# Side-chain edits in a minibinder against a RelE/StbE family toxin

The site on this bacterial protein, a type II toxin-antitoxin system mRNA interferase toxin of the RelE/StbE family, posed a problem of mixed chemistry. Its largely helical surface placed leucines, isoleucines and a tyrosine among lysines, arginines and amides, so a binder had to cover nonpolar side chains while accommodating their polar neighbours. All structures and binding effects described here were predicted by computation, and none was measured.

Target sequence: MKKSLSRIDYSKGFNKQLKKAPLSIKIALRQRLGLFIADQFHPQLNNHTLTGKYKGYRSINITGDWRAIYSEEKDAVIFELLGTHSQLYK

Starting design, 65 residues: SEREIVAQMARFLAQFRREYGADVPKETKLATGREVFRLLLIESGGLSPEALARMERVIERFASQ

Predicted complex (target, then binder):
């Protein structure tokens, strides 16, 4: 049981995409982050490992086709990217 | 506006409470509030000292319930 995740960091790339995101996505991200903190693997997050281009990273669903991609450290997660599927796999 | 940003926090916390209820530990409430606060700071580019203090009070009140 891993309840030791105590720090969440955001990359410059993630911050840039967050600032540009529509208001609806900003609101949804807040909810998904709250859900992530309460239960990192809540089914609504569809939290899963990625392959290919983003091998070694994980993804959570925000709303629609928007995703947040993150990496894990021992005691932290780092949100690296935020975008639609097409934006992330261009 | 800063008042809208603080209102967005309060609205989020009310929604969070409705969805997860009273079973959420205080430390989880604080973590959630603080992380959403960080997102709002990123989105806004920063807040005045008065808005920061108000935000902290909103989070602390929420976590203590």
């Amino acid at each position: 049981m891993k309840k030791s995740l105590s720090r969440i960091d955001y990359s410059k790339g993630f911050n840039k995409q967050l600032k540009k995101a529509p208001l609806s996505i900003k609101i949804a991200l807040r909810q998904r982050l709250g859900l992530f903190i309460a239960d990192q693997f809540h089914p609504q997050l569809n939290n899963h490992t990625l392959t290919g281009k983003y091998k070694g990273y994980r993804s959570i669903n925000i709303t629609g086709d928007w995703r947040a991609i993150y990496s894990e450290e021992k005691d932290a997660v780092i949100f690296e990217l935020l975008g639609t599927h097409s934006q992330l796999y261009k | 506006s800063e008042r809208e940003i603080v209102a967005q926090m309060a609205r989020f916390l009310a929604q969070f409470r409705r969805e997860y209820g009273a079973d959420v530990p205080k430390e989880t409430k604080l973590a959630t509030g603080r992380e959403v606060f960080r997102l709002l700071l990123i989105e806004s580019g920063g807040l005045s000292p008065e808005a920061l203090a108000r935000m902290e009070r909103v989070i602390e009140r929420f976590a203590s319930q």

The binder met the target through its first and second helices. Each mutant was built from and compared with the working design, the best one obtained up to that point. Edits always refer to binder residues.

## R38V

R38V, in the second helix, gave a large predicted loss. The arginine had hydrogen-bonded to the backbone of target I8 and rested against target Y10, whereas the mutant could not be placed reliably on the target. Valine is short and has no side-chain donor, so it probably could not hold this strand. The starting design was kept.

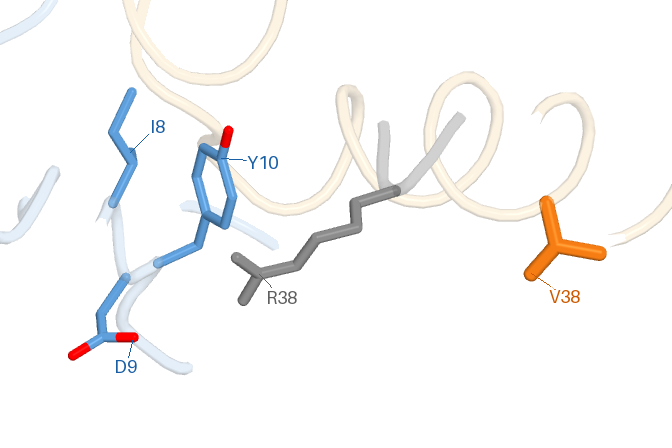
R38V laid onto the earlier pose near target I8, D9 and Y10, with the old side chain gray, the new one orange and target residues blue. These views use one predicted model apiece and draw its polar contacts as dashes; the text follows the consensus of the predictions, so the two can differ.

## T28K+L40F

T28K+L40F was predicted to impair binding severely. In the second helix, binder T28 had lain against target A38, while binder L40 only grazed target R30. No credible binding arrangement emerged for the mutant. Either larger side chain might have been hard to accommodate, but their effects could not be separated, and both edits were dropped.

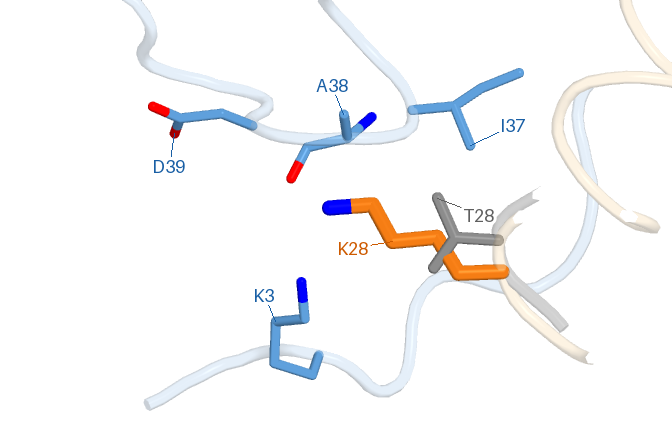
T28K laid onto the earlier pose, with target K3, I37, A38 and D39.

## T32I

A large predicted gain followed T32I. The threonine, in the second helix, had scarcely reached target G34 and I37, and isoleucine settled against both. Glycine leaves a hollow on a helix surface, which the larger, nonpolar side chain plausibly filled without burying a hydroxyl. Binder Y20 also acquired a hydrogen bond to target Q44, and binder T28 met target I37. This mutant became the working design.

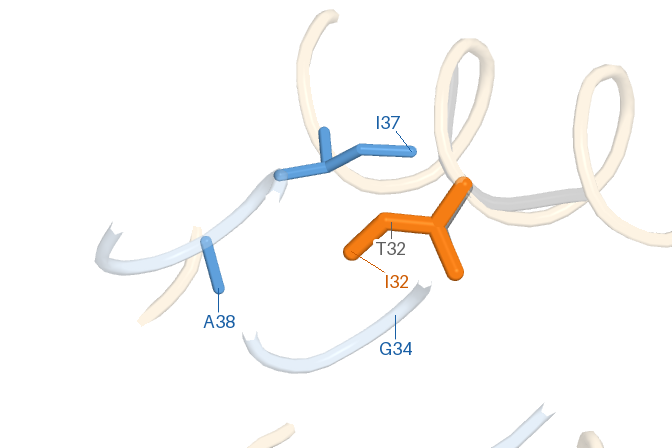
T32I beside target G34, I37 and A38.

## F16L+A31R

For F16L+A31R, the predicted effect was negative. Binder F16, in the first helix, had covered target G34, but leucine made no lasting contact. Binder A31 had only brushed target L5 and I37, whereas arginine hydrogen-bonded to the L5 backbone and lay along I37.

Elsewhere, the hydrogen bonds from binder Y20 to target Q44 and from binder E35 to target Y10 disappeared, and binder T28 left target I37. These losses and the missing ring may have outweighed the arginine's new contacts. Neither edit was retained.

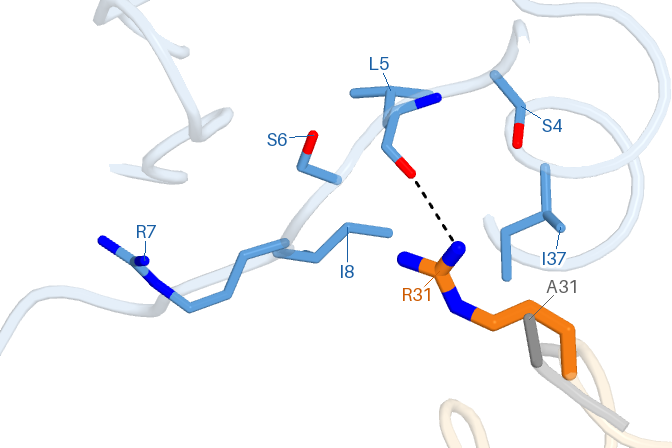
A31R with target residues S4 through I8 and I37.

## I32F+L40Y

I32F+L40Y was predicted to be very harmful. Binder F32 kept the isoleucine's contacts with target G34 and I37 and extended to target L33. Binder Y40 stayed against target R30, as the leucine had in the working design, and added a hydrogen bond to it. However, binder Q8 and Y20 lost their hydrogen bonds to target R30 and Q44, respectively. The extra bulk may have shifted the binder enough to loosen its first helix, and the pair was set aside.

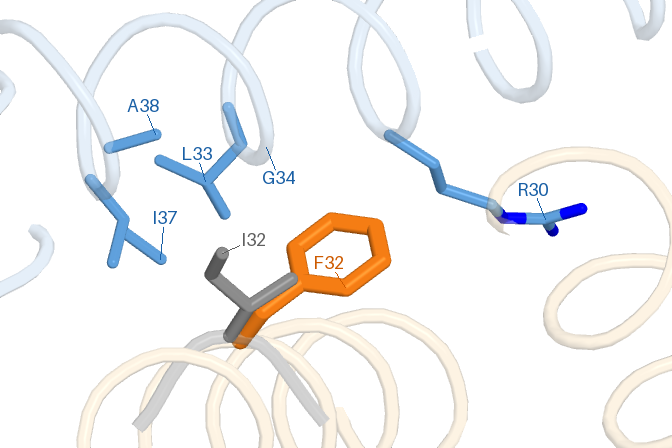
I32F among target R30, L33, G34, I37 and A38.

## A31K+L40Y

The predicted effect of A31K+L40Y was neutral. Unlike the alanine, binder K31 made full contact with target L5 and I37, and it hydrogen-bonded to the backbone of target S6. Binder Y40 again bonded to target R30. In exchange, binder Q8 lost its bond to that arginine, and binder E35 lost its bond to target Y10 and its contact with target L33.

The working design was unchanged. Because L40Y was tolerated in this pairing, I32F seemed the likelier cause of the preceding loss.

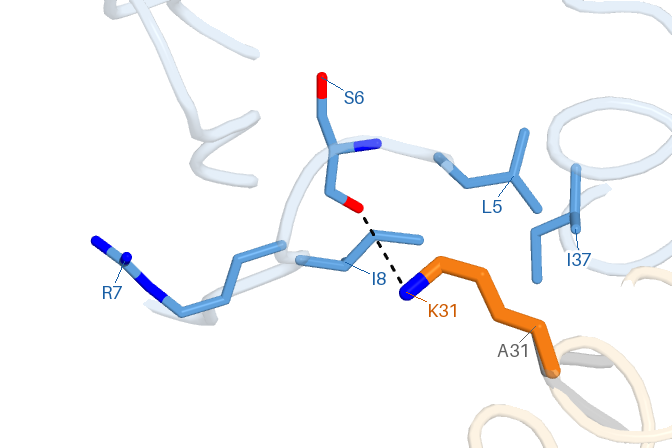
A31K near target L5, S6, R7, I8 and I37.

## F12K

F12K, in the first helix, was predicted to diminish binding sharply. The phenyl ring had rested on target R30 and Q31, while lysine touched target I27 instead. Besides removing a broad contact surface, the edit put a positive charge near target R30, making repulsion a reasonable explanation. It was not carried forward.

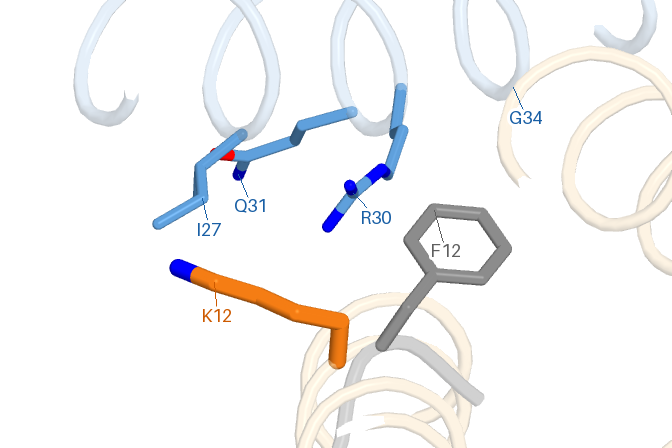
F12K with target I27, R30, Q31 and G34.

## F16Y+R38V

F16Y+R38V produced a large predicted loss. Binder Y16 covered target G34 as phenylalanine had, but binder V38 lacked the arginine's bond to the target I8 backbone and hardly reached target Y10. Binder Q8 also lost its bond to target R30, and binder E43 parted from target L18. Since R38V alone had been very harmful in the predictions, this discarded pair said little about the tyrosine.

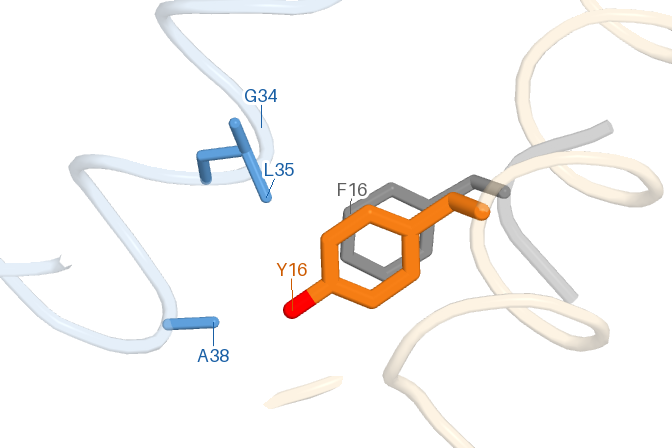
F16Y beside target G34, L35 and A38.

## T28W

With T28W, the predicted effect was strongly negative. Threonine had contacted target I37, and tryptophan spread across target K3, L5, I37 and A38. Binder Y20 came against target H42 but lost its hydrogen bond to target Q44. The wider footprint did not explain the result, although the bulky indole may have disturbed the seating of this end of the binder. Threonine stayed.

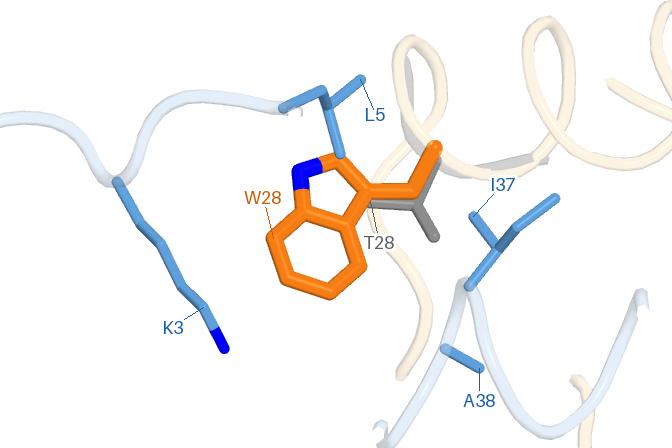
T28W with target K3, L5, I37 and A38.

## E27Q

E27Q was predicted to be harmless, with no evident benefit. The glutamate, early in the second helix, had only skimmed target L5, and glutamine had no persistent partner. Charge at this peripheral position apparently mattered little, and the working design kept E27.

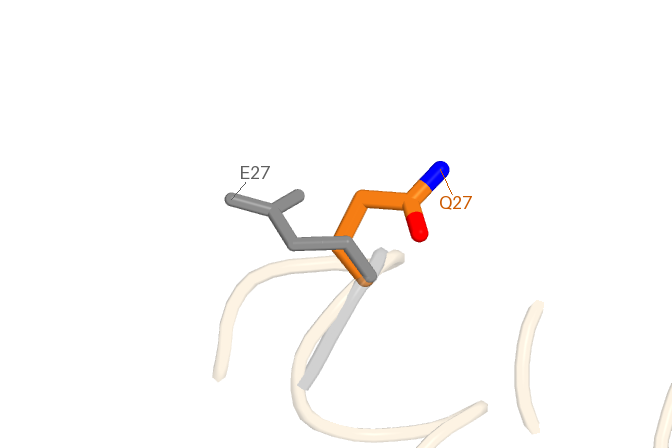
E27Q, with no target residue close enough to be drawn.

## L39F

L39F was predicted to impair binding greatly. The leucine, in the second helix, had occupied a pocket formed by target Y10, L29, R30 and L33. Phenylalanine kept these partners and reached target L18, while binder I42 and E43 both lost contact with that residue and binder Q8 lost its bond to target R30. Binder I32 and E35 gained contacts with target A38 and Y10, respectively. The rearrangement suggested an overfilled pocket, and leucine was retained.

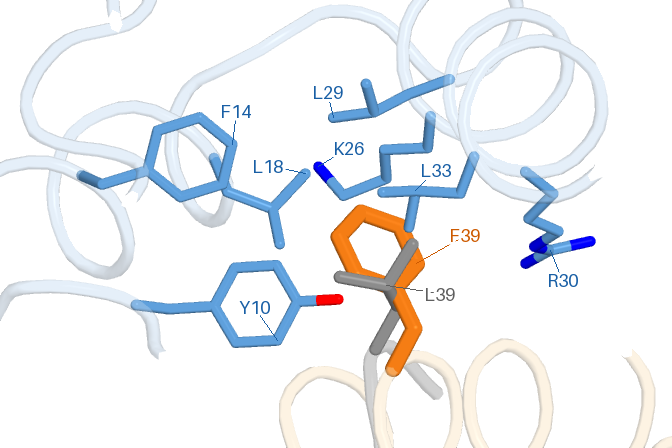
L39F among target Y10, L18, L29, R30 and L33.

## F16I

A large predicted loss accompanied F16I. Isoleucine had no stable contact to replace that of the ring with target G34, and binder Y20 lost its bond to target Q44. As with leucine earlier, a shorter aliphatic side chain seemed unable to span the gap left by the target's glycine. The edit was dropped.

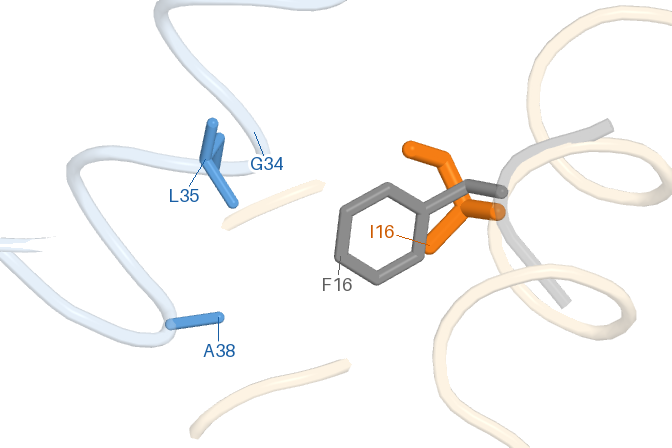
F16I near target G34, L35 and A38.

## V24L+L40M

V24L+L40M was predicted to improve binding. In the loop between the binder's first and second helices, valine had barely reached target A38, and the longer leucine closed against it. Binder M40 preserved the contact that L40 had made with target R30. Binder T28 lost its contact with target I37, and binder E35 its bond to target Y10.

Better loop packing or methionine's flexible fit along the arginine could have been responsible, as neither edit was tested alone. Both entered the working design, joining T32I.

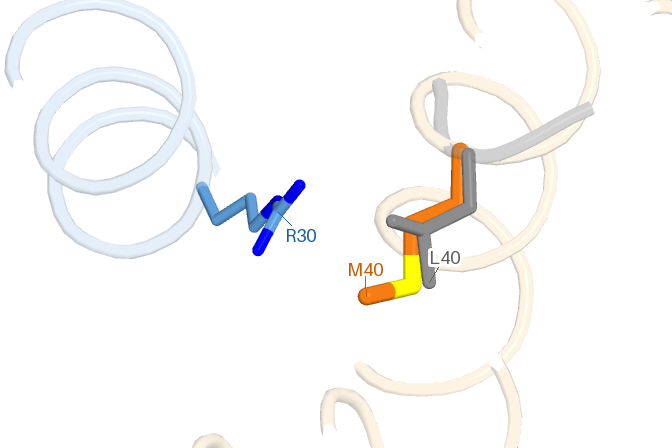
L40M beside target R30.

## L39K

L39K was predicted to be highly harmful. Leucine had been enclosed by target Y10, L29, R30 and L33, and with lysine the complex had no dependable predicted arrangement. Burying a charge in this mostly nonpolar pocket, next to an arginine, was probably too costly. The mutant was discarded.

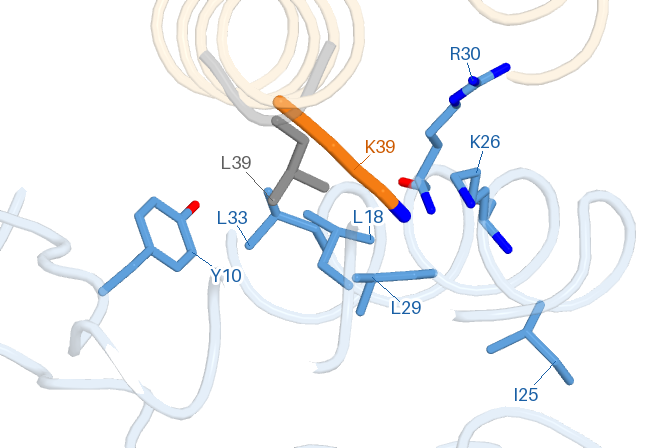
L39K laid onto the earlier pose, with target Y10, L18, L29, R30 and L33.

## E27L+I42Y

E27L+I42Y resulted in a predicted loss. Binder E27 by now lay against target L5, which leucine only grazed. Binder I42 had contacted target Y10, N15 and L18, and tyrosine kept Y10 and N15 but missed L18. Binder L39 also drew away from target R30. A compact aliphatic residue may have suited position 42 better, though E27L could have contributed. Neither edit was kept.

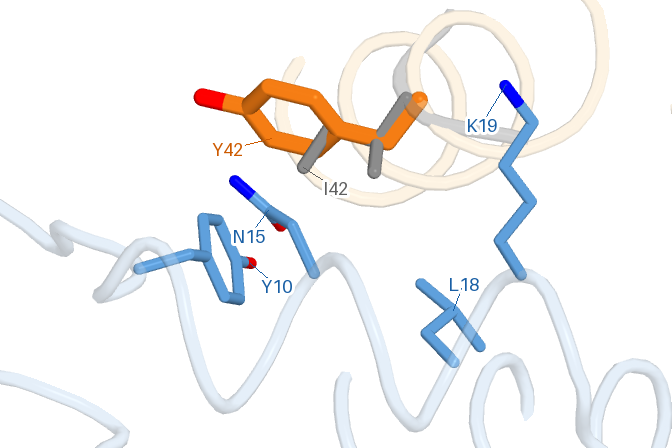
I42Y with target Y10, N15, L18 and K19.

## L39F, revisited

On the working design that included V24L+L40M, L39F was predicted to diminish binding, though less steeply than before. The ring retained the leucine's contacts with target Y10, L29, R30 and L33 and added target F14 and L18. Binder E35 regained its bond to target Y10. These contacts did not account for the loss, although crowding remained possible. Leucine again stayed.

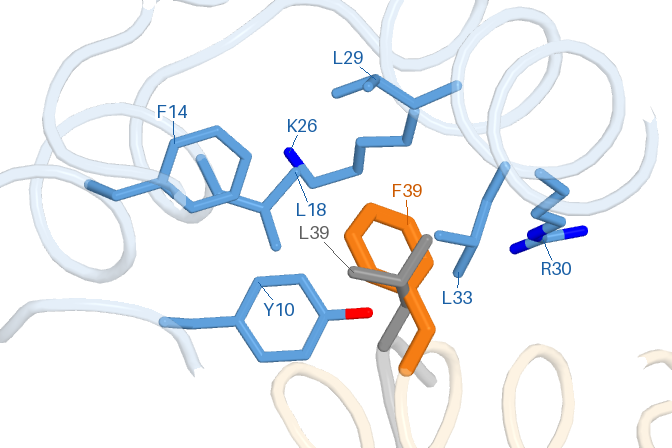
L39F among target Y10, F14, L18, L29, R30 and L33.

## F12E

F12E was predicted to boost binding. In place of the ring's contacts with target R30 and Q31, glutamate formed a salt bridge with R30 and leaned on target I27. Lysine had also reached I27, so the opposite outcomes pointed to charge complementarity.

Binder Y20 came against target Q44 and lost a hydrogen bond to target Q31. Binder E35 left target L33 while gaining packing and a hydrogen bond with target Y10, and binder Q8 released target R30. F12E was added to the working design.

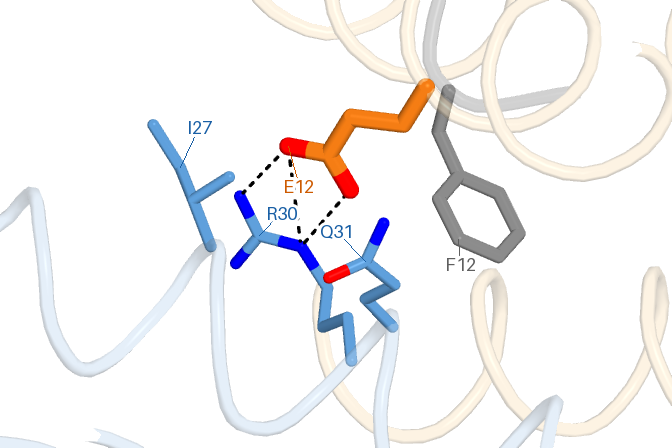
F12E with target I27, R30 and Q31.

## E12R

For E12R, the predicted effect was strongly negative. Arginine still touched target I27, but the salt bridge to target R30 was gone. Binder E35 shifted its packing from target Y10 to L33, and binder R38 and L39 gained contacts with target Y10 and L29, respectively. As with lysine, a positive charge at position 12 probably repelled target R30. Glutamate was retained.

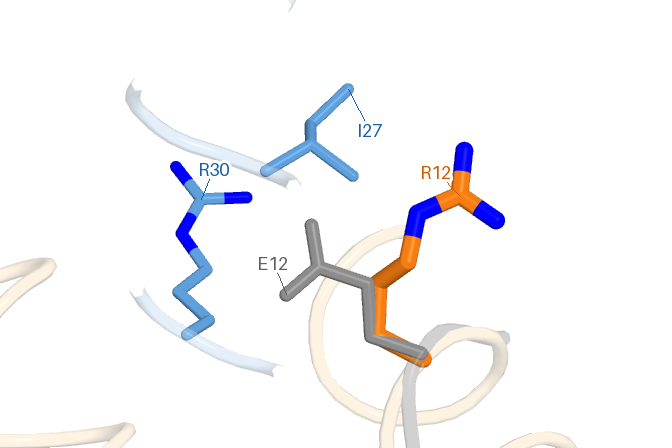
E12R beside target I27 and R30.

## F12E+V24L+T32I+L40M

The best design overall carried F12E+V24L+T32I+L40M. It showed a large predicted gain over the starting design, and its interface was modelled with confidence.

Final sequence: SEREIVAQMARELAQFRREYGADLPKETKLAIGREVFRLMLIESGGLSPEALARMERVIERFASQ

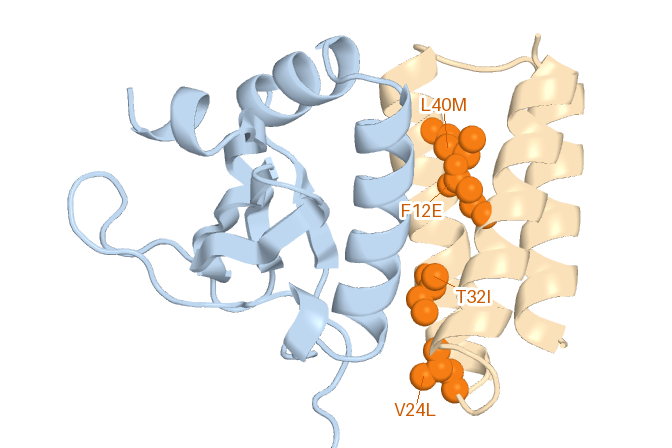
The final complex, with the target pale blue, the binder pale orange and the side chains changed by F12E+V24L+T32I+L40M as orange spheres.

The predictions favored closely fitted nonpolar side chains at the centre of the interface: binder I32 against target G34 and I37, the ring of binder F16 over target Q31, G34 and L35, and binder L39 among target Y10, R30 and L33. Toward the ends, binder I42 covered target Y10 and N15, binder Y20 hydrogen-bonded to target R32 and Q44, and binder L24 reached target A38.

Around target R30, the favored arrangement combined acidic and nonpolar partners. Binder E12 and E43 formed salt bridges to the arginine, while binder V36 and M40 lay against it. Binder L24 and M40 were supported only as a pair. The predictions also favored arginine over valine at binder position 38, although it was not among the final design's steady contacts.

The predictions disfavored positive charge at binder positions 12 and 39, shorter aliphatic residues at 16, and bulky aromatic rings at 28, 39 and probably 32. Those rings touched more of the target yet fared worse, suggesting that this site rewarded fit and complementary charge more than added contact.